# Side-chain changes in an antibody Fv designed against LSm8

LSm8 is a eukaryotic Sm-like protein associated with U6 snRNA. The site addressed here lay mostly on its strands, where hydrophobic side chains sat among charged ones. All structures were modelled, and every statement about binding is a prediction drawn from the score of a computed interface, not a measurement.

Target sequence: MTQTLESFINKVISVITGDGRNIVGLMKGFDQTINLVLEDSHERVFSEDAGVEQIPLGLYIVRGDNVAVIGELDEDLDKRLDFSKMKAPPLGPVWVHM

Starting Fv: VH: EVQLVESGGGVVQPGGSLRLSCVASGFTIGDSALNWVRQAPGKGLEWVAFVFFGFNLEYYAESVRGRFTISRDDSKNTVFLQMDSLRPEDTAIYYCAKLEIDDETHRQLFGLEHWGQGTLVTVSS VL: QSALTQPASVSGSPGQSITISCTGTSSDIGNRNSISWYRQHPGEAPKAIIFDVNKRPSGISNRFSGSKFGNTASLTISGLQAEDEADYYCAAYTSMGTVLFGGGTKVTVL

Modelled complex:
Amino acid sequence: MTQTLESFINKVISVITGDGRNIVGLMKGFDQTINLVLEDSHERVFSEDAGVEQIPLGLYIVRGDNVAVIGELDEDLDKRLDFSKMKAPPLGPVWVHM
Amino acid sequence: EVQLVESGGGVVQPGGSLRLSCVASGFTIGDSALNWVRQAPGKGLEWVAFVFFGFNLEYYAESVRGRFTISRDDSKNTVFLQMDSLRPEDTAIYYCAKLEIDDETHRQLFGLEHWGQGTLVTVSS
Amino acid sequence: QSALTQPASVSGSPGQSITISCTGTSSDIGNRNSISWYRQHPGEAPKAIIFDVNKRPSGISNRFSGSKFGNTASLTISGLQAEDEADYYCAAYTSMGTVLFGGGTKVTVL
């Protein structure tokens, strides 16, 4: 079943953007065009040469036309991840033909 | 080009009420994040309230929660701060300030770039 | 509520450089880039001079620079001028959309 955006309010979510970025933050709101407001947010930057870099963004707006994937973060699992050892190519643009 | 003009300050007795106005030009309040910041005479800056109307977000400092309420009139591009149950420690110049958002990266730059000139509220017995 | 710690006053002579410190916790300063600085001349509204630790808004002189090391952010004013005499506040954007201000630093130009 499709999960509504209301169910994400006050949850830590992970967003994949159309240009391939991963933004994580506490979702505080959304508007009628699916723009998202995140608090205490950061970007997770993947590379082949180093671990995941977490870049603080603070209060951050993800535009609705740049949202590809939204999911609730499993915070317990996430705490157990060692980002210093995670290496992967960056995700490319998701909306190549959109 | 962005301008903010506060008004509605005055002298009031403890327990009284005032409504402050912040008239905006050069941007639409419904698309923006705004803050109320106050400064008691001879003191530093104190954050009072935050609003992001498009997302229905309102936050208040603990010292004013339950007594102050934000509202708006979109037809006049105006934000209001309704202040009830006023106390002497609420005496201050009240500023309306706009939070800067970087449109290119959609990252909110942390900063209150545009400030009004303030309106004085005096609460005295 | 905790506040960011700034020196009460800093002074310098024209042409010198001065630095104003702003110290907080790791959650307020150390782990954030959402640090800003405001200048306030007497009787005027505050004016933003630094965003995001070290970025200057349009129209702000390059004599103003910002940095951060550990839990301390710093504002440096080089080539000190009489117009720099003012109060200076640091701020951190905290969770829940709030702003935590420092207590302010009076800068005196001798």

Binder residues are marked HC (heavy chain) or LC (light chain) and numbered sequentially along each chain, without an antibody numbering scheme. Unmarked residues belong to the target.

The site spanned K28 to D31, N35 to D40 and P56 to R63. At the start, HC F52, HC F55 and HC L57 covered the surface around V37 and I61, while HC H106 and HC R107 lay against R63 and Y60, respectively. HC Y59 and the backbone of LC G97 hydrogen-bonded to E39, and LC R32 formed a salt bridge with D40.

## The heavy-chain loops around I61

In round 1, HC A33->Q scored above the starting Fv and became the working design. Neither side chain made lasting contact with the target. Elsewhere, HC Q108 gained packing on I61 and a hydrogen bond to its backbone, and LC S95 formed a backbone-to-backbone hydrogen bond with L59. The benefit was presumably indirect, perhaps through the seating of neighbouring loops.

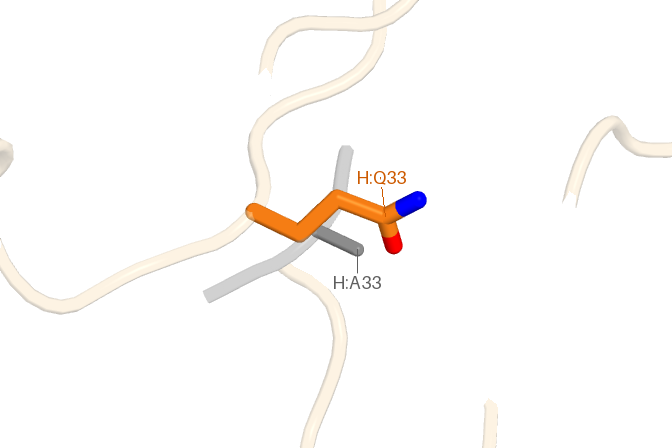
HC A33->Q, with no target residue near enough to draw; close-ups show old side chains in gray, new ones in orange and target residues in blue. Only one of the repeated predictions is pictured each time, with dashes for its possible hydrogen bonds; some don't hold up in repeat predictions, and the text doesn't count them.

HC H106->L, in round 2, was inferior to the working design by the score. Histidine had only grazed Y60, and leucine only grazed I61. HC Q108 lost its hydrogen bond to the I61 backbone, so the change seemed to cost a polar contact without adding real packing.

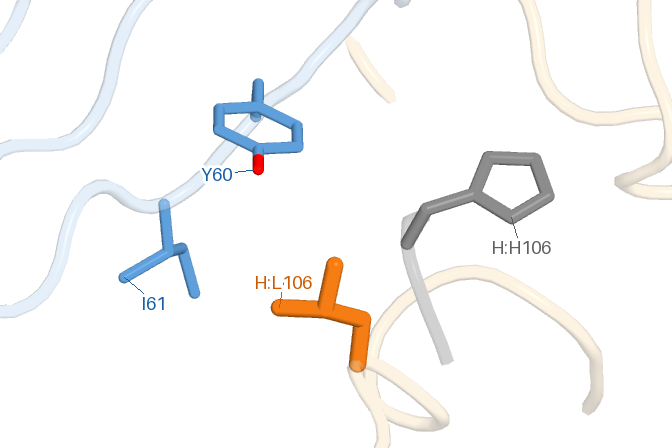
HC H106->L near Y60 and I61, with the old binder laid onto the new pose.

Round 3 combined HC F52->W/R107->L/Q108->I with LC R32->N and scored far below the working design. No reliable pose emerged. HC F52 and HC Q108 had both rested on I61, whereas the arginines had been only marginally engaged. The larger tryptophan may have crowded I61, but no single change could be blamed.

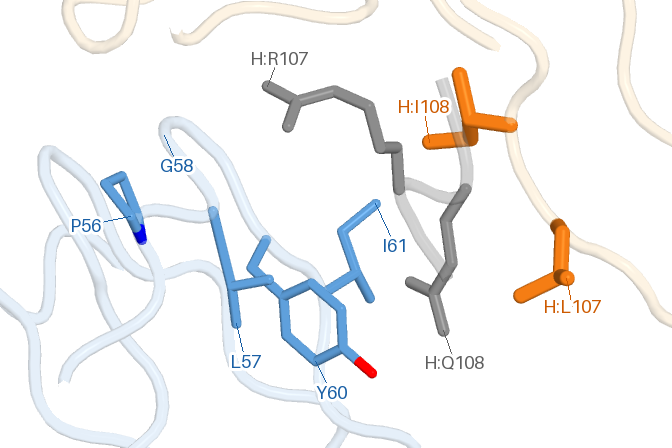
HC R107->L/Q108->I, laid onto the earlier pose, near the target stretch from P56 to I61.

## CDR-H2 and the light chain around E39 and D31

With HC L57->I/Y59->D and LC S95->N/M96->L, round 4 was much less likely to bind, by the model. Its placement was uncertain. The original residues had covered K28, V37, E39 and D40, with LC S95 also bonded to L59. Aspartate replaced a hydrogen-bond donor to E39 with a like charge, a plausible source of repulsion.

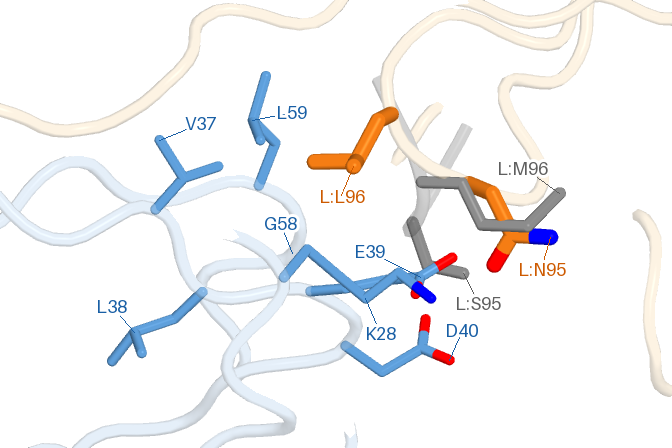
LC S95->N/M96->L near E39, D40 and L59.

Round 5, HC Y59->N/R107->K with LC G97->L, was far inferior by the score. The shorter asparagine lost tyrosine's hydrogen bond and packing with E39, and the lysine found no steady partner. LC L97 packed against E39 and L59 and bonded to E39 through its backbone, but the pose moved. Despite gains including a salt bridge from LC R32 to D40, LC S95 lost its hold on D40 and HC L109 left L59.

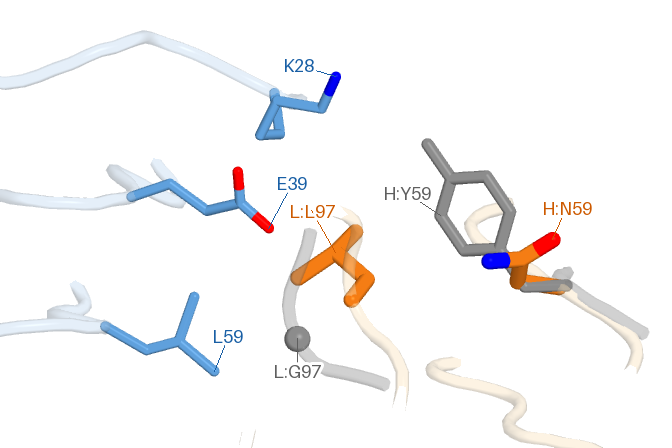
HC Y59->N and LC G97->L near K28, E39 and L59, with the old binder laid onto the new pose.

HC L34->I/G54->K and LC N31->V/R32->K made round 6 more likely to bind, by the model, and all were carried forward. Where glycine had merely brushed F30 and D31, HC K54 formed a salt bridge with D31. LC V31 turned a faint contact with P56 into nonpolar packing, while HC I34 and LC K32 had no stable target contact. The charge pair was an attractive explanation, though it was not tested alone.

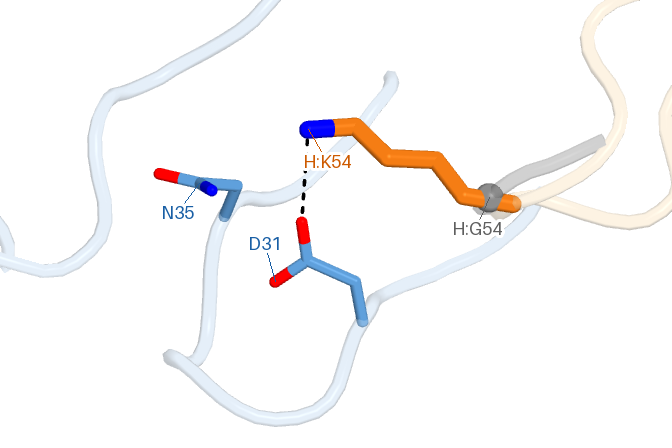
HC G54->K beside D31 and N35.

## The surface between F30 and I61

In round 7, HC F55->N/H106->Y with LC M96->V scored far below the working design and gave no dependable pose. HC F55 had spread across F30, D31, N35, V37 and I61. HC H106 by then hydrogen-bonded to R21 and, through its backbone, to Y60, and LC M96 lay against E39. Any of these replacements could have contributed.

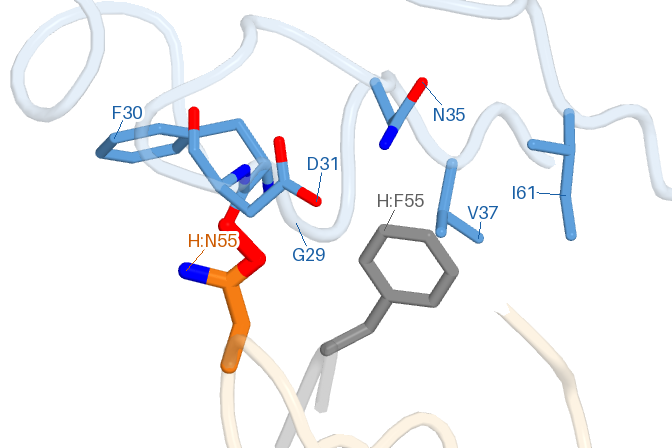
HC F55->N facing F30, D31, N35, V37 and I61.

Round 8 tested HC F55->T alone, which was greatly inferior by the score. This single change was enough to leave the pose unresolved. A small, partly polar side chain probably could not cover the broad surface that the phenyl ring had occupied.

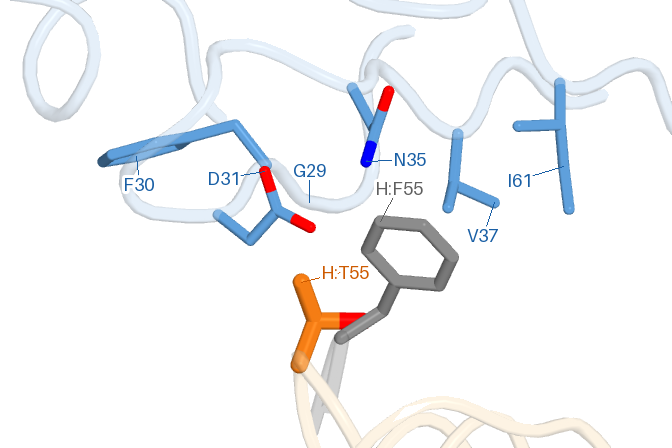
HC F55->T facing F30, D31, N35, V37 and I61.

## CDR-L3 and CDR-H3 around L59

LC T94->V left round 9 much less likely to bind, by the model. Threonine had scarcely reached L59, and valine scarcely reached E39, yet exchanging a hydroxyl for a methyl moved the pose. HC Y59 lost E39 and HC L57 lost K28, while LC M96 gained K28 and V37 and HC Q108 gained L59. The hydroxyl may have supported the loop's shape, since its direct contacts did not explain the result.

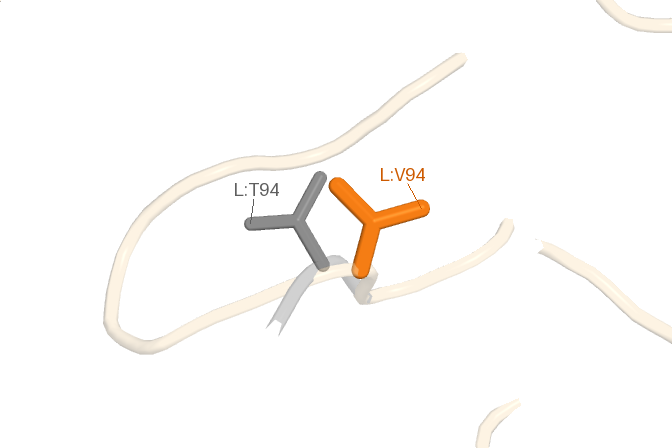
LC T94->V, with the old binder laid onto the new pose and no target residue near enough to draw.

Round 10, HC T105->S/R107->L/L109->F with LC G97->Y, scored far below the working design. HC S105 lightly touched R63, HC L107 newly packed on I61, V62 and R63, and HC F109 retained L59. LC Y97 met E39 and L59 and bonded to the D40 backbone. However, LC S95 lost D40, and HC F55 gained G29 but lost I61. The new contacts apparently did not compensate for those displaced.

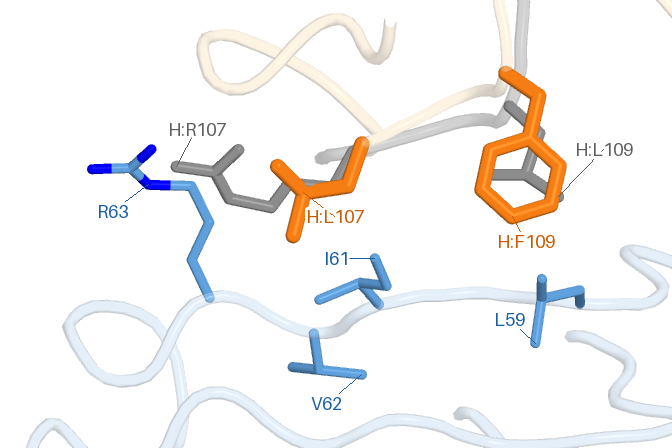
HC R107->L/L109->F near L59, I61, V62 and R63.

## Contacts along the Y60 strand

By the score, HC F52->V/H106->V with LC M96->H was far inferior in round 11. The model could not place it with confidence. Valine offered less reach toward I61 than HC F52 and could not reproduce the hydrogen bond from HC H106 to R21. The E39 contact of LC M96 was also altered, so the causes could not be separated.

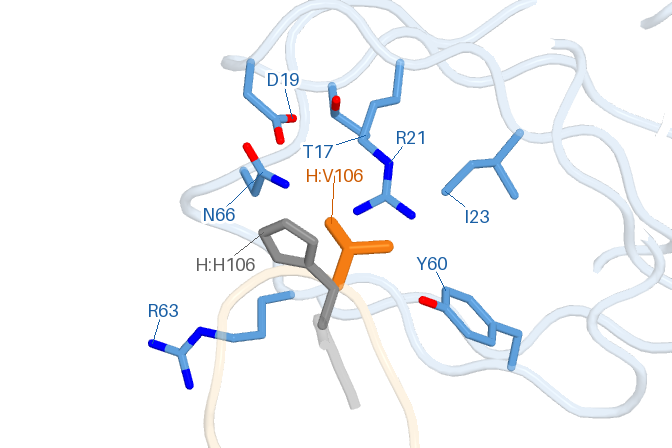
HC H106->V near R21, Y60 and R63.

HC F55->R, in round 12, was much less likely to bind, by the model, and again no trustworthy pose resulted. Arginine was large and might have paired with D31. Together with the threonine and asparagine variants, it suggested that the surface around V37 and I61 needed hydrophobic coverage as well as size.

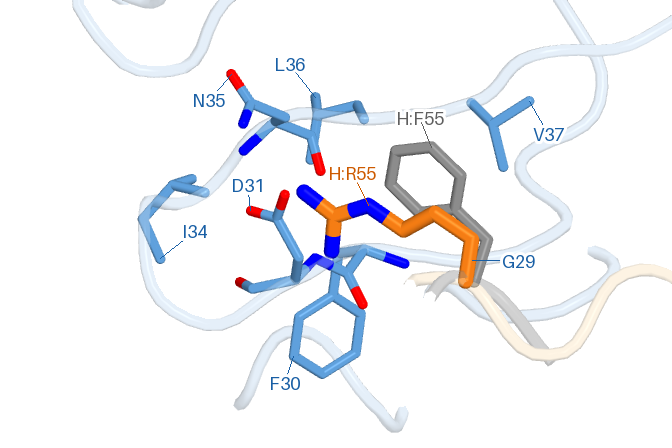
HC F55->R, laid onto the earlier pose, near F30, D31, N35 and V37.

Round 13 introduced LC S95->L and scored below the working design. Leucine kept the packing and backbone bond with D40 but lost the backbone bond with L59. Its bulk probably held the loop away from the target's main chain.

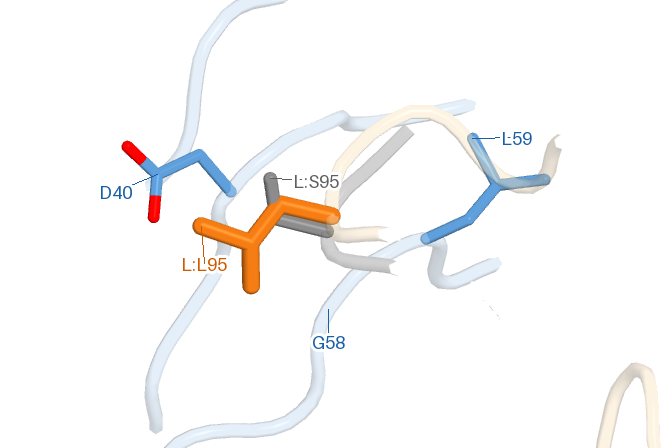
LC S95->L near D40, G58 and L59.

HC H106->L/Q108->I/G111->V proved superior by the score in round 14 and became the working design. HC L106 traded hydrogen bonds with R21 and Y60 for packing on N35, I61 and R63. HC I108 covered L59 and I61, where glutamine had lain against Y60. HC V111 made no steady contact, but the HC E104 backbone gained a hydrogen bond to R63. The aliphatic pair appeared to suit this hydrophobic strand, although no change was isolated. HC H106->L had lowered the score in round 2, so its effect seemed to depend on its surroundings.

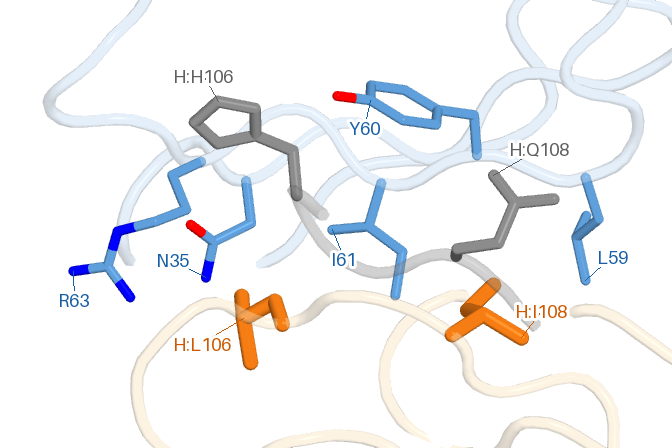
HC H106->L/Q108->I near N35, L59, Y60, I61 and R63, with the old binder laid onto the new pose.

## The edges of the site at R63 and E39

In round 15, HC E104->W/T105->Q/L106->M with LC S95->Y was less likely to bind, by the model. The heavy-chain replacements preserved their predecessors' contacts, including the backbone bond to R63. LC Y95 kept D40 but lost the backbone bond to L59, as leucine had, making it the likeliest contributor.

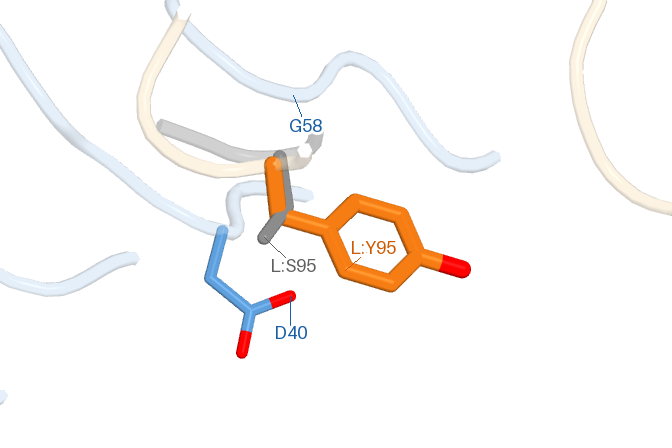
LC S95->Y beside D40 and G58.

LC N54->S/K55->E/M96->T scored about level with the working design in round 16 and was not retained. LC positions 54 and 55 had no lasting target contact before or after. LC T96 lay against E39 as methionine had, suggesting that this contact did not require a long side chain.

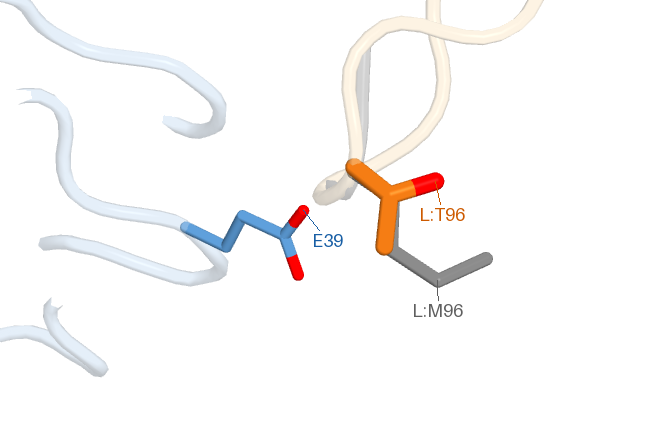
LC M96->T beside E39.

Round 17 paired HC L57->V/Y59->F/E104->T with LC G97->R and was far inferior by the score. No credible pose was found. Phenylalanine lacked the hydroxyl that had bonded to E39, valine shortened the side chain resting on K28, and arginine added bulk near L59. HC E104 had bonded to R63 through its backbone, so its replacement was a less obvious suspect.

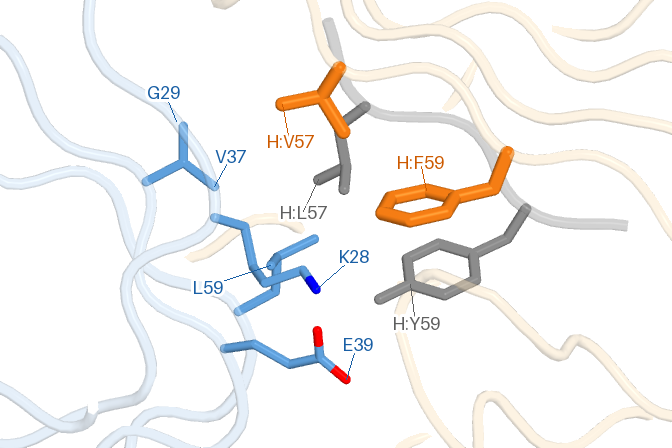
HC L57->V/Y59->F near K28, V37 and E39.

HC L57->V/Y59->N/I101->P/F110->V, in round 18, scored far below the working design. The pose shifted. HC V57 packed on K28 and V37, but HC N59 hardly reached E39, HC P101 lost a faint contact with I61, and HC V110 no longer covered L59. LC S95 gained a hydrogen bond to D40, while HC E104 lost R63 and HC L106 lost N35. Smaller side chains probably loosened several parts of the interface together.

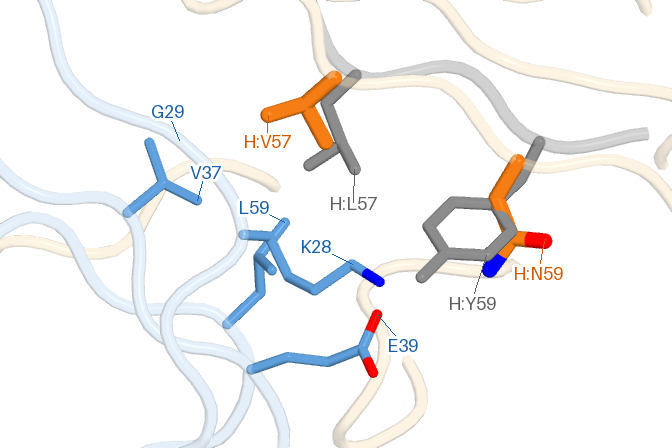
HC L57->V/Y59->N near K28, V37, E39 and L59.

## The resulting interface

The best design came from round 14 and carried HC A33->Q/L34->I/G54->K/H106->L/Q108->I/G111->V and LC N31->V/R32->K. It scored far above the starting Fv, and its predicted interface was confident.

Final Fv: VH: EVQLVESGGGVVQPGGSLRLSCVASGFTIGDSQINWVRQAPGKGLEWVAFVFFKFNLEYYAESVRGRFTISRDDSKNTVFLQMDSLRPEDTAIYYCAKLEIDDETLRILFVLEHWGQGTLVTVSS VL: QSALTQPASVSGSPGQSITISCTGTSSDIGVKNSISWYRQHPGEAPKAIIFDVNKRPSGISNRFSGSKFGNTASLTISGLQAEDEADYYCAAYTSMGTVLFGGGTKVTVL

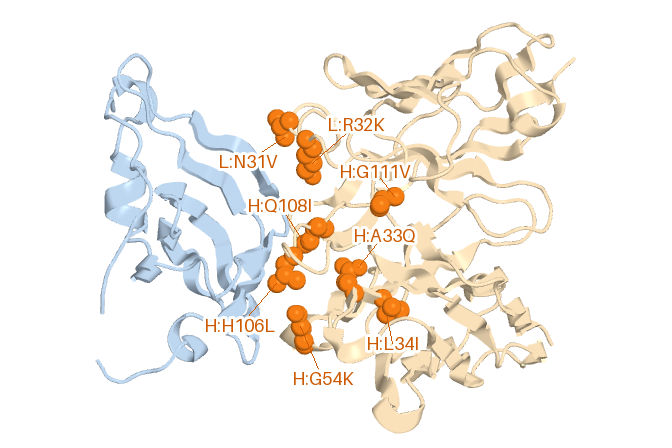
The final complex, with the target in pale blue, the binder in pale orange and side chains that differ from the start as orange spheres.

The predictions favored hydrophobic coverage of V37, L59 and I61. The clearest requirement was HC F55, where neither a small polar nor a long charged side chain served. HC F52, HC L106, HC I108 and HC F110 completed that cover, with HC L57 on K28. Around it, the model favored a positive charge at HC 54 for D31, a tyrosine at HC 59 for E39, and backbone hydrogen bonds to D40, L59 and R63.

In CDR-L3, the predictions favored keeping LC T94 and a small LC S95, whereas LC 96 accepted methionine or threonine. Replacing HC F52 or HC Y59, or enlarging LC G97, always accompanied large drops, though only in combination with other changes. Above all, the predictions argued against adding contacts at the expense of those on I61, E39 and D40.